The target is a sigma factor from Gammaproteobacteria, possibly a single domain of it.

Target sequence: MVLELLEDIARLLEGLKPEVRKVFLMVQCDWLTYKLITKQMGISLRSVERYVAEALYYCSVLRYGANE

Starting minibinder, 77 residues: SVAEELIKKIIRQGPDFFKGQAEYWREIVEALEKALEEAGGADREDIEELIEAAKFLARFHEVNYEAAKKIEEELKR

This is the structural model for those sequences.
């Protein structure tokens, strides 16, 4: 049952582009600063900010369930 | 798989981290709901979007906390 909830979240996250999902998990689960993420992924700070915003928007839109 | 990746991070961090994050985001939701009561016009829509994102994050971390706790308990049997 807990694993079912976790799999539902994982399925939601599968809808994200791989680089967007990676940044989201680094921020939320690994507690990495944006600066460290730029170094580890070799991307700009603006890209990190954009990916975080994209992940949250995507998850919020699916959470609203407008098309369900 | 994404689920396997998430489980690895949950095990690495342990339950206390996710419990703290869930509590933090619930506090952010409460603060945003108060701000919404005082907001007018277009600001309300922006705050509502922030509330939904914060609610998602609170639930995300609470699910991770419960999973970490279950895994920890099964390892102690």
């Amino acid at each position: 049952m807990v694993l079912e909830l976790l799999e539902d979240i994982a399925r939601l996250l599968e809808g994200l582009k791989p680089e967007v999902r990676k940044v989201f998990l680094m921020v939320q689960c690994d507690w990495l600063t944006y600066k460290l993420i730029t170094k580890q992924m070799g991307i700009s700070l603006r890209s990190v900010e954009r990916y975080v915003a994209e992940a949250l928007y995507y998850c919020s839109v699916l959470r609203y369930g407008a098309n369900e | 798989s994404v689920a396997e990746e998430l489980i690895k991070k949950i095990i690495r961090q342990g339950p206390d981290f996710f419990k703290g994050q869930a509590e933090y985001w619930r506090e952010i939701v409460e603060a945003l709901e108060k701000a919404l009561e005082e907001a007018g016009g277009a600001d309300r829509e922006d705050i509502e979007e922030l509330i939904e994102a914060a609610k998602f994050l609170a639930r995300f971390h609470e699910v991770n906390y419960e999973a970490a706790k279950k895994i920890e308990e099964e390892l102690k049997r």

All structures and binding effects described here are computed predictions that only experiments could confirm.

## Variant 1: E48M

The substitution E48M leaves predicted affinity about the same. Position 48 lies in the binder's third helix, where neither glutamate nor methionine keeps in contact with the target, which probably explains why removing the charge matters so little. The starting sequence remains the working design.

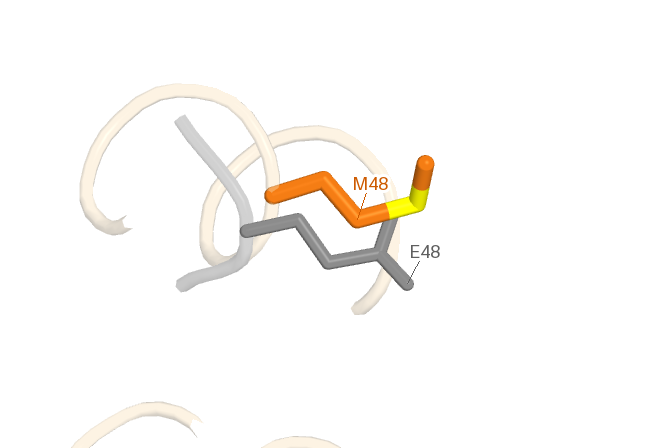
E48M, with no target residue near enough to draw; close-ups show the old side chain in gray, the new one in orange and any target residues in blue. Only one of the repeated predictions is pictured each time, with dashes for its possible hydrogen bonds; the text counts only contacts that most of the models share.

## Variant 2: Q13D

With Q13D, predicted affinity falls. Gln13, in the binder's first helix, hydrogen bonds to the backbone of target Cys29, whereas aspartate only grazes Cys29 and Trp31. Binder Lys9 and Phe17 also lose some packing. Aspartate is shorter and has no side-chain hydrogen bond donor, so it probably cannot serve the same backbone partner. Gln13 stays.

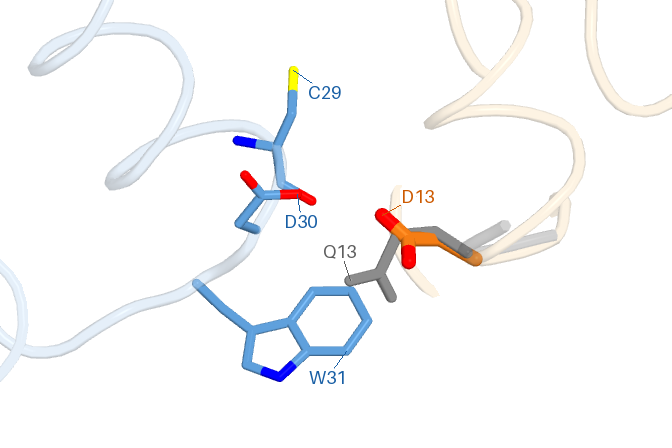
Q13D beside target Cys29, Asp30 and Trp31.

## Variant 3: F17V/F60L

F17V/F60L makes predicted affinity fall sharply. In the working design, Phe17 of the second helix rests against target Cys29 and Trp31, and Phe60 of the third meets target Ile9, Phe24 and Cys29. The variant cannot be placed reliably on the target. Smaller side chains may leave this hydrophobic surface poorly filled, though neither substitution can be blamed alone. Both are discarded.

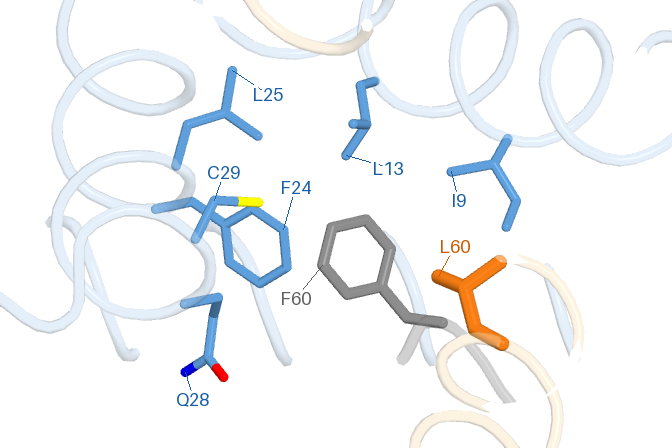
F60L overlaid on the working design's pose, among target Ile9, Phe24, Gln28 and Cys29.

## Variant 4: H61S/A67V

For H61S/A67V, both in the third helix, predicted affinity holds steady. Binder His61 lies against target Gln28 and hydrogen bonds to its backbone; serine still bonds to Gln28 but gives up the packing. Binder Ala67 only brushes the target, while valine nestles against target Val2, Leu3 and Leu6. Gains and losses may cancel, and the pair is not adopted.

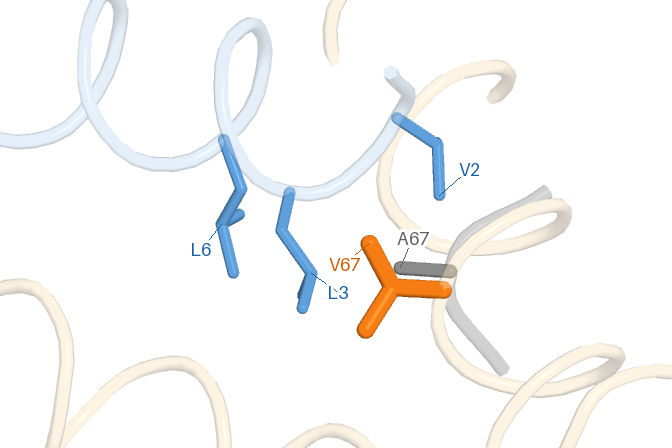
A67V with target Val2, Leu3 and Leu6.

## Variant 5: L6M/K9N

L6M/K9N, in the first helix, lowers predicted affinity. Methionine extends the binder's contact from target Leu6 to Ile9 and Ala10 as well. Binder Lys9, however, lies along target Leu25, Cys29 and Asp30 and forms a salt bridge with Asp30, and asparagine retains only the Cys29 contact. Losing that charge pair plausibly outweighs the added packing. The working design is unchanged.

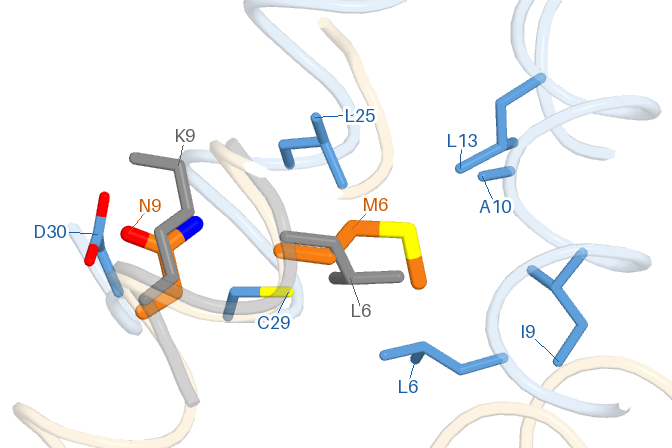
L6M/K9N near target Leu6, Ile9, Ala10, Leu25, Cys29 and Asp30.

## Variant 6: E5W/E48K

When E5W/E48K is introduced, predicted affinity falls. Glu5, in the binder's first helix, leans on target Leu25, while binder Glu48 has no lasting partner. The variant's modelled position is too uncertain to reveal new contacts. Since position 48 tolerates methionine, the bulky tryptophan is a reasonable suspect, but the charge reversal could also contribute. Neither is kept.

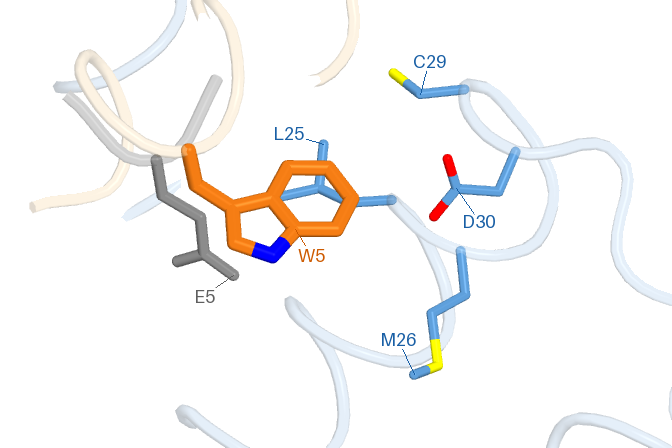
E5W next to target Leu25, Met26, Cys29 and Asp30.

## Variant 7: E5D/F18I

E5D/F18I has little effect on predicted affinity. Aspartate loses the contact that binder Glu5 makes with target Leu25, and isoleucine in the second helix loses that of Phe18 with target Cys29. Binder His61 also gives up its backbone hydrogen bond, while Gln13 gains packing against target Cys29. The lost contacts appear dispensable or compensated, and the working design stands.

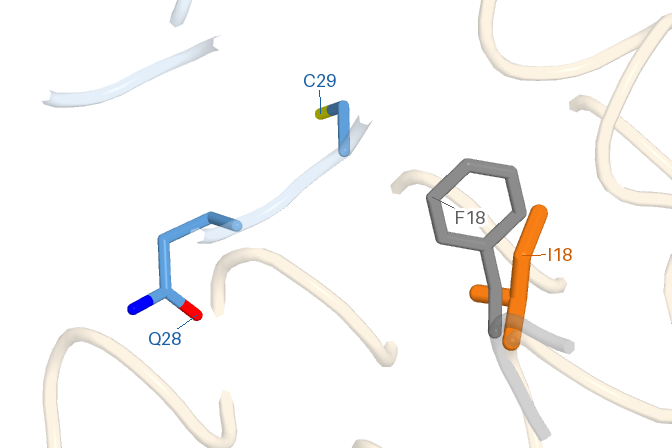
F18I alongside target Gln28 and Cys29.

## Variant 8: I7L/K9N

With I7L/K9N, predicted affinity drops. At position 7 in the first helix, leucine meets target Leu6 just as isoleucine does. Binder Asn9 again lacks the salt bridge to target Asp30 and the contact with Leu25. K9N is not tested alone, but two declines sharing it suggest that the long, positive lysine matters. The variant is set aside.

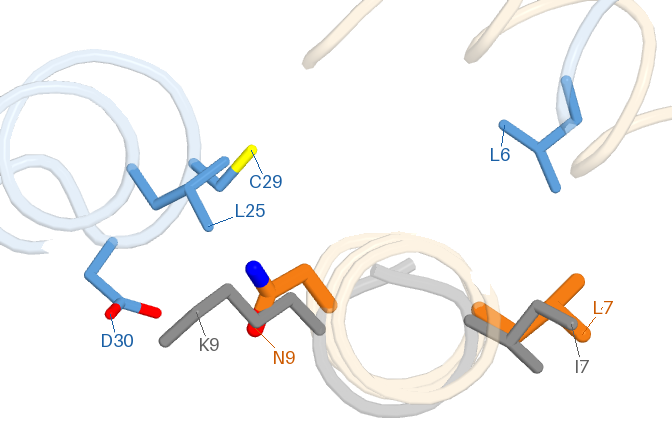
I7L/K9N with target Leu6, Leu25, Cys29 and Asp30.

## Variant 9: V2A/I10V/Q13S/E66R

V2A/I10V/Q13S/E66R leaves predicted affinity essentially level. In the first helix, Ala2 loses target Ala10 but hydrogen bonds through its own backbone to target Glu14, and Val10 draws back from target Leu6. Ser13 preserves the bond to the target's Cys29 backbone, suggesting that a small donor can stand in for glutamine.

In the third helix, Arg66 gives up the contact of Glu66 with target Val2. Elsewhere, binder Glu5 gains a salt bridge with target Arg21. These exchanges seem to balance, and none is carried forward.

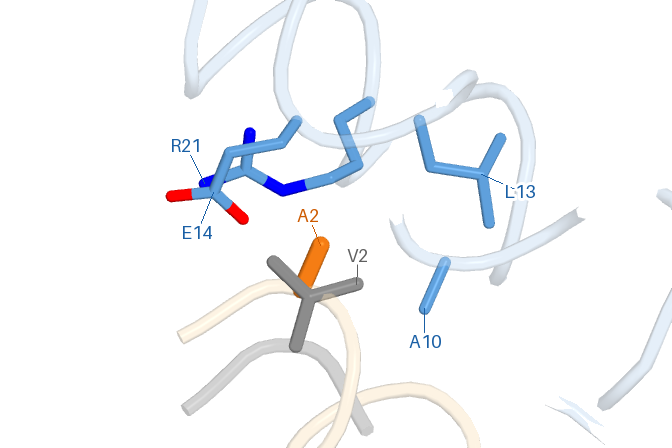
V2A among target Ala10, Leu13, Glu14 and Arg21.

## Variant 10: Q13I/A53S

Q13I/A53S brings a fall in predicted affinity. Isoleucine touches target Cys29, but its side chain cannot hydrogen bond to the backbone, and binder Glu5, Lys9 and Phe18 lose some packing. Ser53, in the third helix, gains a hydrogen bond to target Ser60. As with Q13D, the missing bond at position 13 is a likely cause, though a cost from Ser53 cannot be excluded. Both are dropped.

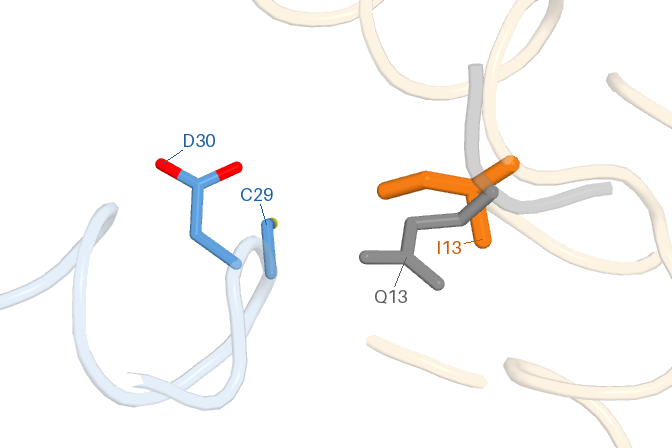
Q13I beside target Cys29 and Asp30.

## Variant 11: A3K/R59E

With A3K/R59E, predicted affinity rises. Ala3, in the first helix, scarcely reaches target Ala10, whereas lysine forms a salt bridge with target Glu7. Arg59, in the third helix, has no stable partner, but glutamate pairs with target Arg63 and hydrogen bonds to Tyr64. Nearby, binder Lys55 engages target Tyr64, and binder Phe56 gains contact with target Arg63.

Each substitution sets an opposite charge beside a charged target residue, which probably explains the gain, although their shares are unknown. This variant becomes the working design.

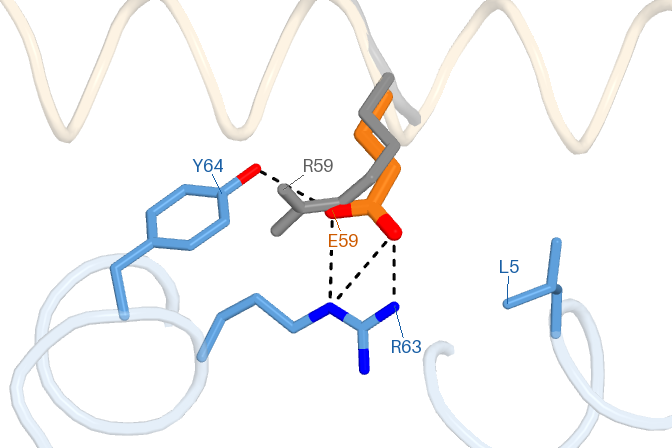
R59E with target Leu5, Arg63 and Tyr64.

## Variant 12: L50E/E52A/E66L/A67V

The third-helix combination L50E/E52A/E66L/A67V raises predicted affinity. Position 50 stays out of contact, and position 52 only skims target Ser60 and Tyr64 before and after. Leu66 replaces a charged side chain against target Val2, and Val67 turns alanine's glancing touch into packing with target Val2 and Leu6.

A better hydrophobic match is a plausible reason. Still, A67V gives no net gain alongside H61S, so it cannot be credited alone. All four substitutions enter the working design.

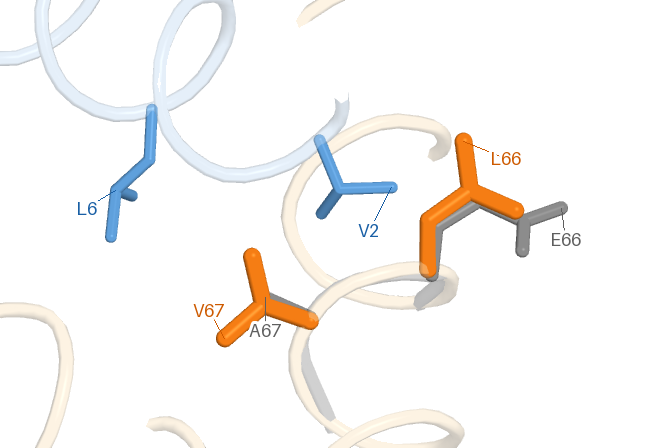
E66L/A67V facing target Val2 and Leu6.

## Variant 13: A52L/F56Y/E59K/F60K

After A52L/F56Y/E59K/F60K, predicted affinity falls steeply. No dependable complex emerges, so only the old third-helix contacts offer clues. Ala52 is peripheral, but Phe56 sits among target Phe24, Cys59, Ser60, Arg63 and Tyr64, where an added hydroxyl may fit poorly. Lys59 would face the like charge of target Arg63, and Lys60 would bring a charge to target Ile9 and Phe24. Any of these could contribute, and the variant is rejected.

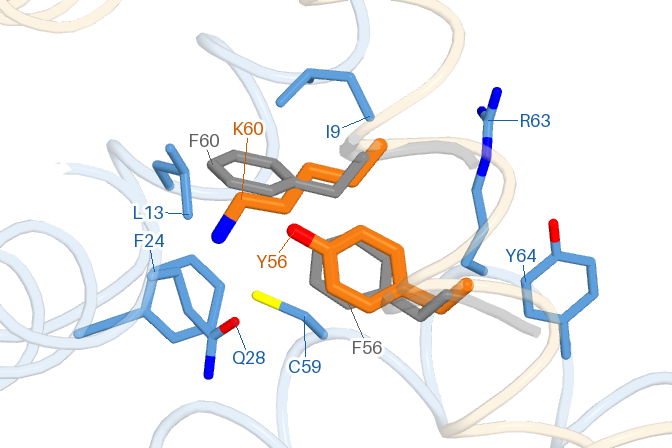
F56Y/F60K overlaid on the working design's pose, near target Ile9, Phe24, Cys59, Arg63 and Tyr64.

## Variant 14: V2T

V2T alone makes predicted affinity rise. At the start of the first helix, threonine contacts the same target residues as valine: Ala10, Leu13, Glu14 and Arg21. The contacts therefore do not explain the gain, though a similarly shaped, more polar side chain may suit these partly charged surroundings. Thr2 joins the working design.

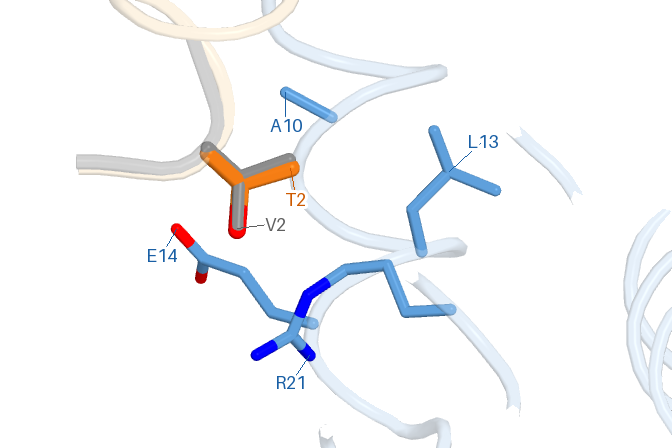
V2T among target Ala10, Leu13, Glu14 and Arg21.

## Variant 15: A42S

With A42S, predicted affinity hardly moves. Neither alanine nor serine at this third-helix position engages the target consistently, so the added hydroxyl presumably has nothing to offer the interface. The working design keeps Ala42.

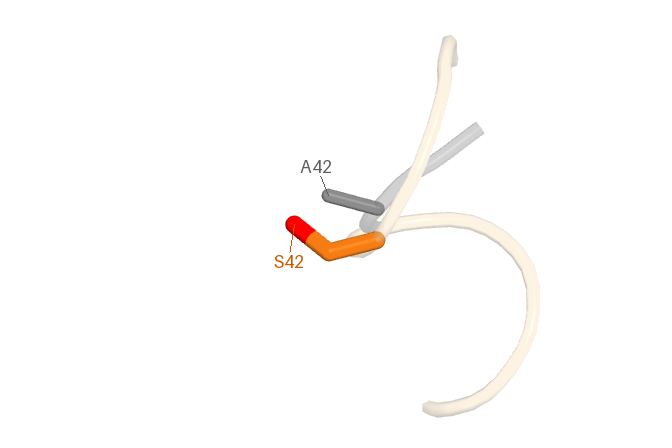
A42S, with no target residue close enough to show.

## Variant 16: F56S/V67I

F56S/V67I causes a large fall in predicted affinity. Serine removes the ring that spans target Phe24, Cys59, Ser60, Arg63 and Tyr64, while isoleucine enlarges the side chain facing target Val2 and Leu6. The variant has no trustworthy bound arrangement. Loss of binder Phe56 is the more drastic change and the likelier cause, although it is not isolated. Neither substitution is retained.

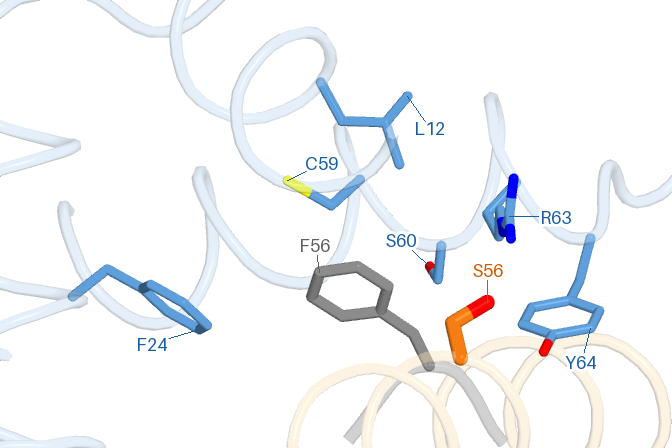
F56S overlaid on the working design's pose, with target Leu12, Phe24, Cys59, Ser60, Arg63 and Tyr64.

## Variant 17: A53M/K70L

For A53M/K70L, predicted affinity rises. Binder Ala53 makes only slight contact with target Ser60, whereas methionine lies against both Leu56 and Ser60. Lys70 has no persistent contact in the working design, but leucine reaches target Leu3. Together they appear to extend nonpolar packing at both ends of the third helix's binding face, and both are carried forward.

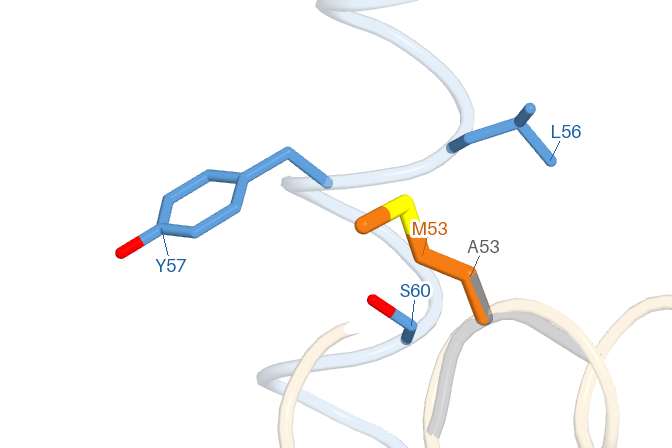
A53M beside target Leu56, Tyr57 and Ser60.

## The resulting design

The best design is variant 17, which carries V2T/A3K/L50E/E52A/A53M/R59E/E66L/A67V/K70L. Its predicted affinity is far above that of the starting design, and its interface is modelled with confidence.

Final sequence: STKEELIKKIIRQGPDFFKGQAEYWREIVEALEKALEEAGGADREDIEEEIAMAKFLAEFHEVNYLVAKLIEEELKR

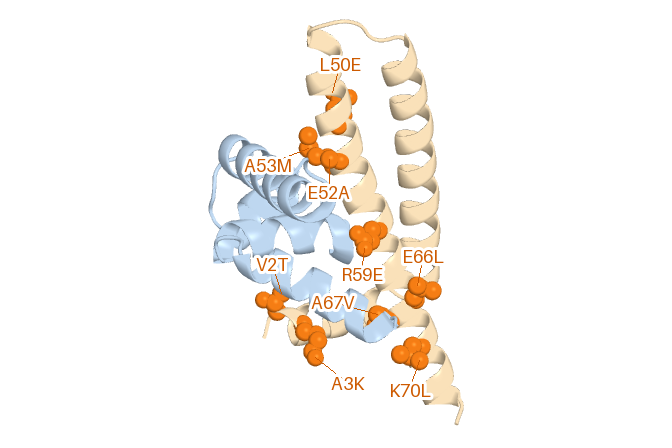
The whole final complex, with the target in pale blue, the binder in pale orange and side chains that differ from the start as orange spheres.

## What this target wants from a binder

The predictions favor a hydrophobic face on the binder's third helix, centered on Phe56 and Phe60 around target Phe24 and supported by binder Leu57 and Val63. They also favor extending it, with Met53 against target Leu56 and with Leu66, Val67 and Leu70 against target Val2, Leu6 and Leu3. These additions come in groups, so their individual worth is uncertain.

Around that face, the favored designs match charges: binder Lys3 with target Glu7, binder Lys9 and Arg12 with target Asp30, and binder Glu59 with target Arg63. Binder position 13 appears to need a hydrogen bond donor, such as glutamine or serine, for the backbone of target Cys29, and threonine is preferred to valine at position 2.

The predictions argue against shrinking the central phenylalanines or making them polar, since every variant that replaces either fares far worse, albeit with other substitutions present. They also discourage asparagine at binder position 9, aspartate or isoleucine at 13, and a positive charge at 59, opposite the target's Arg63.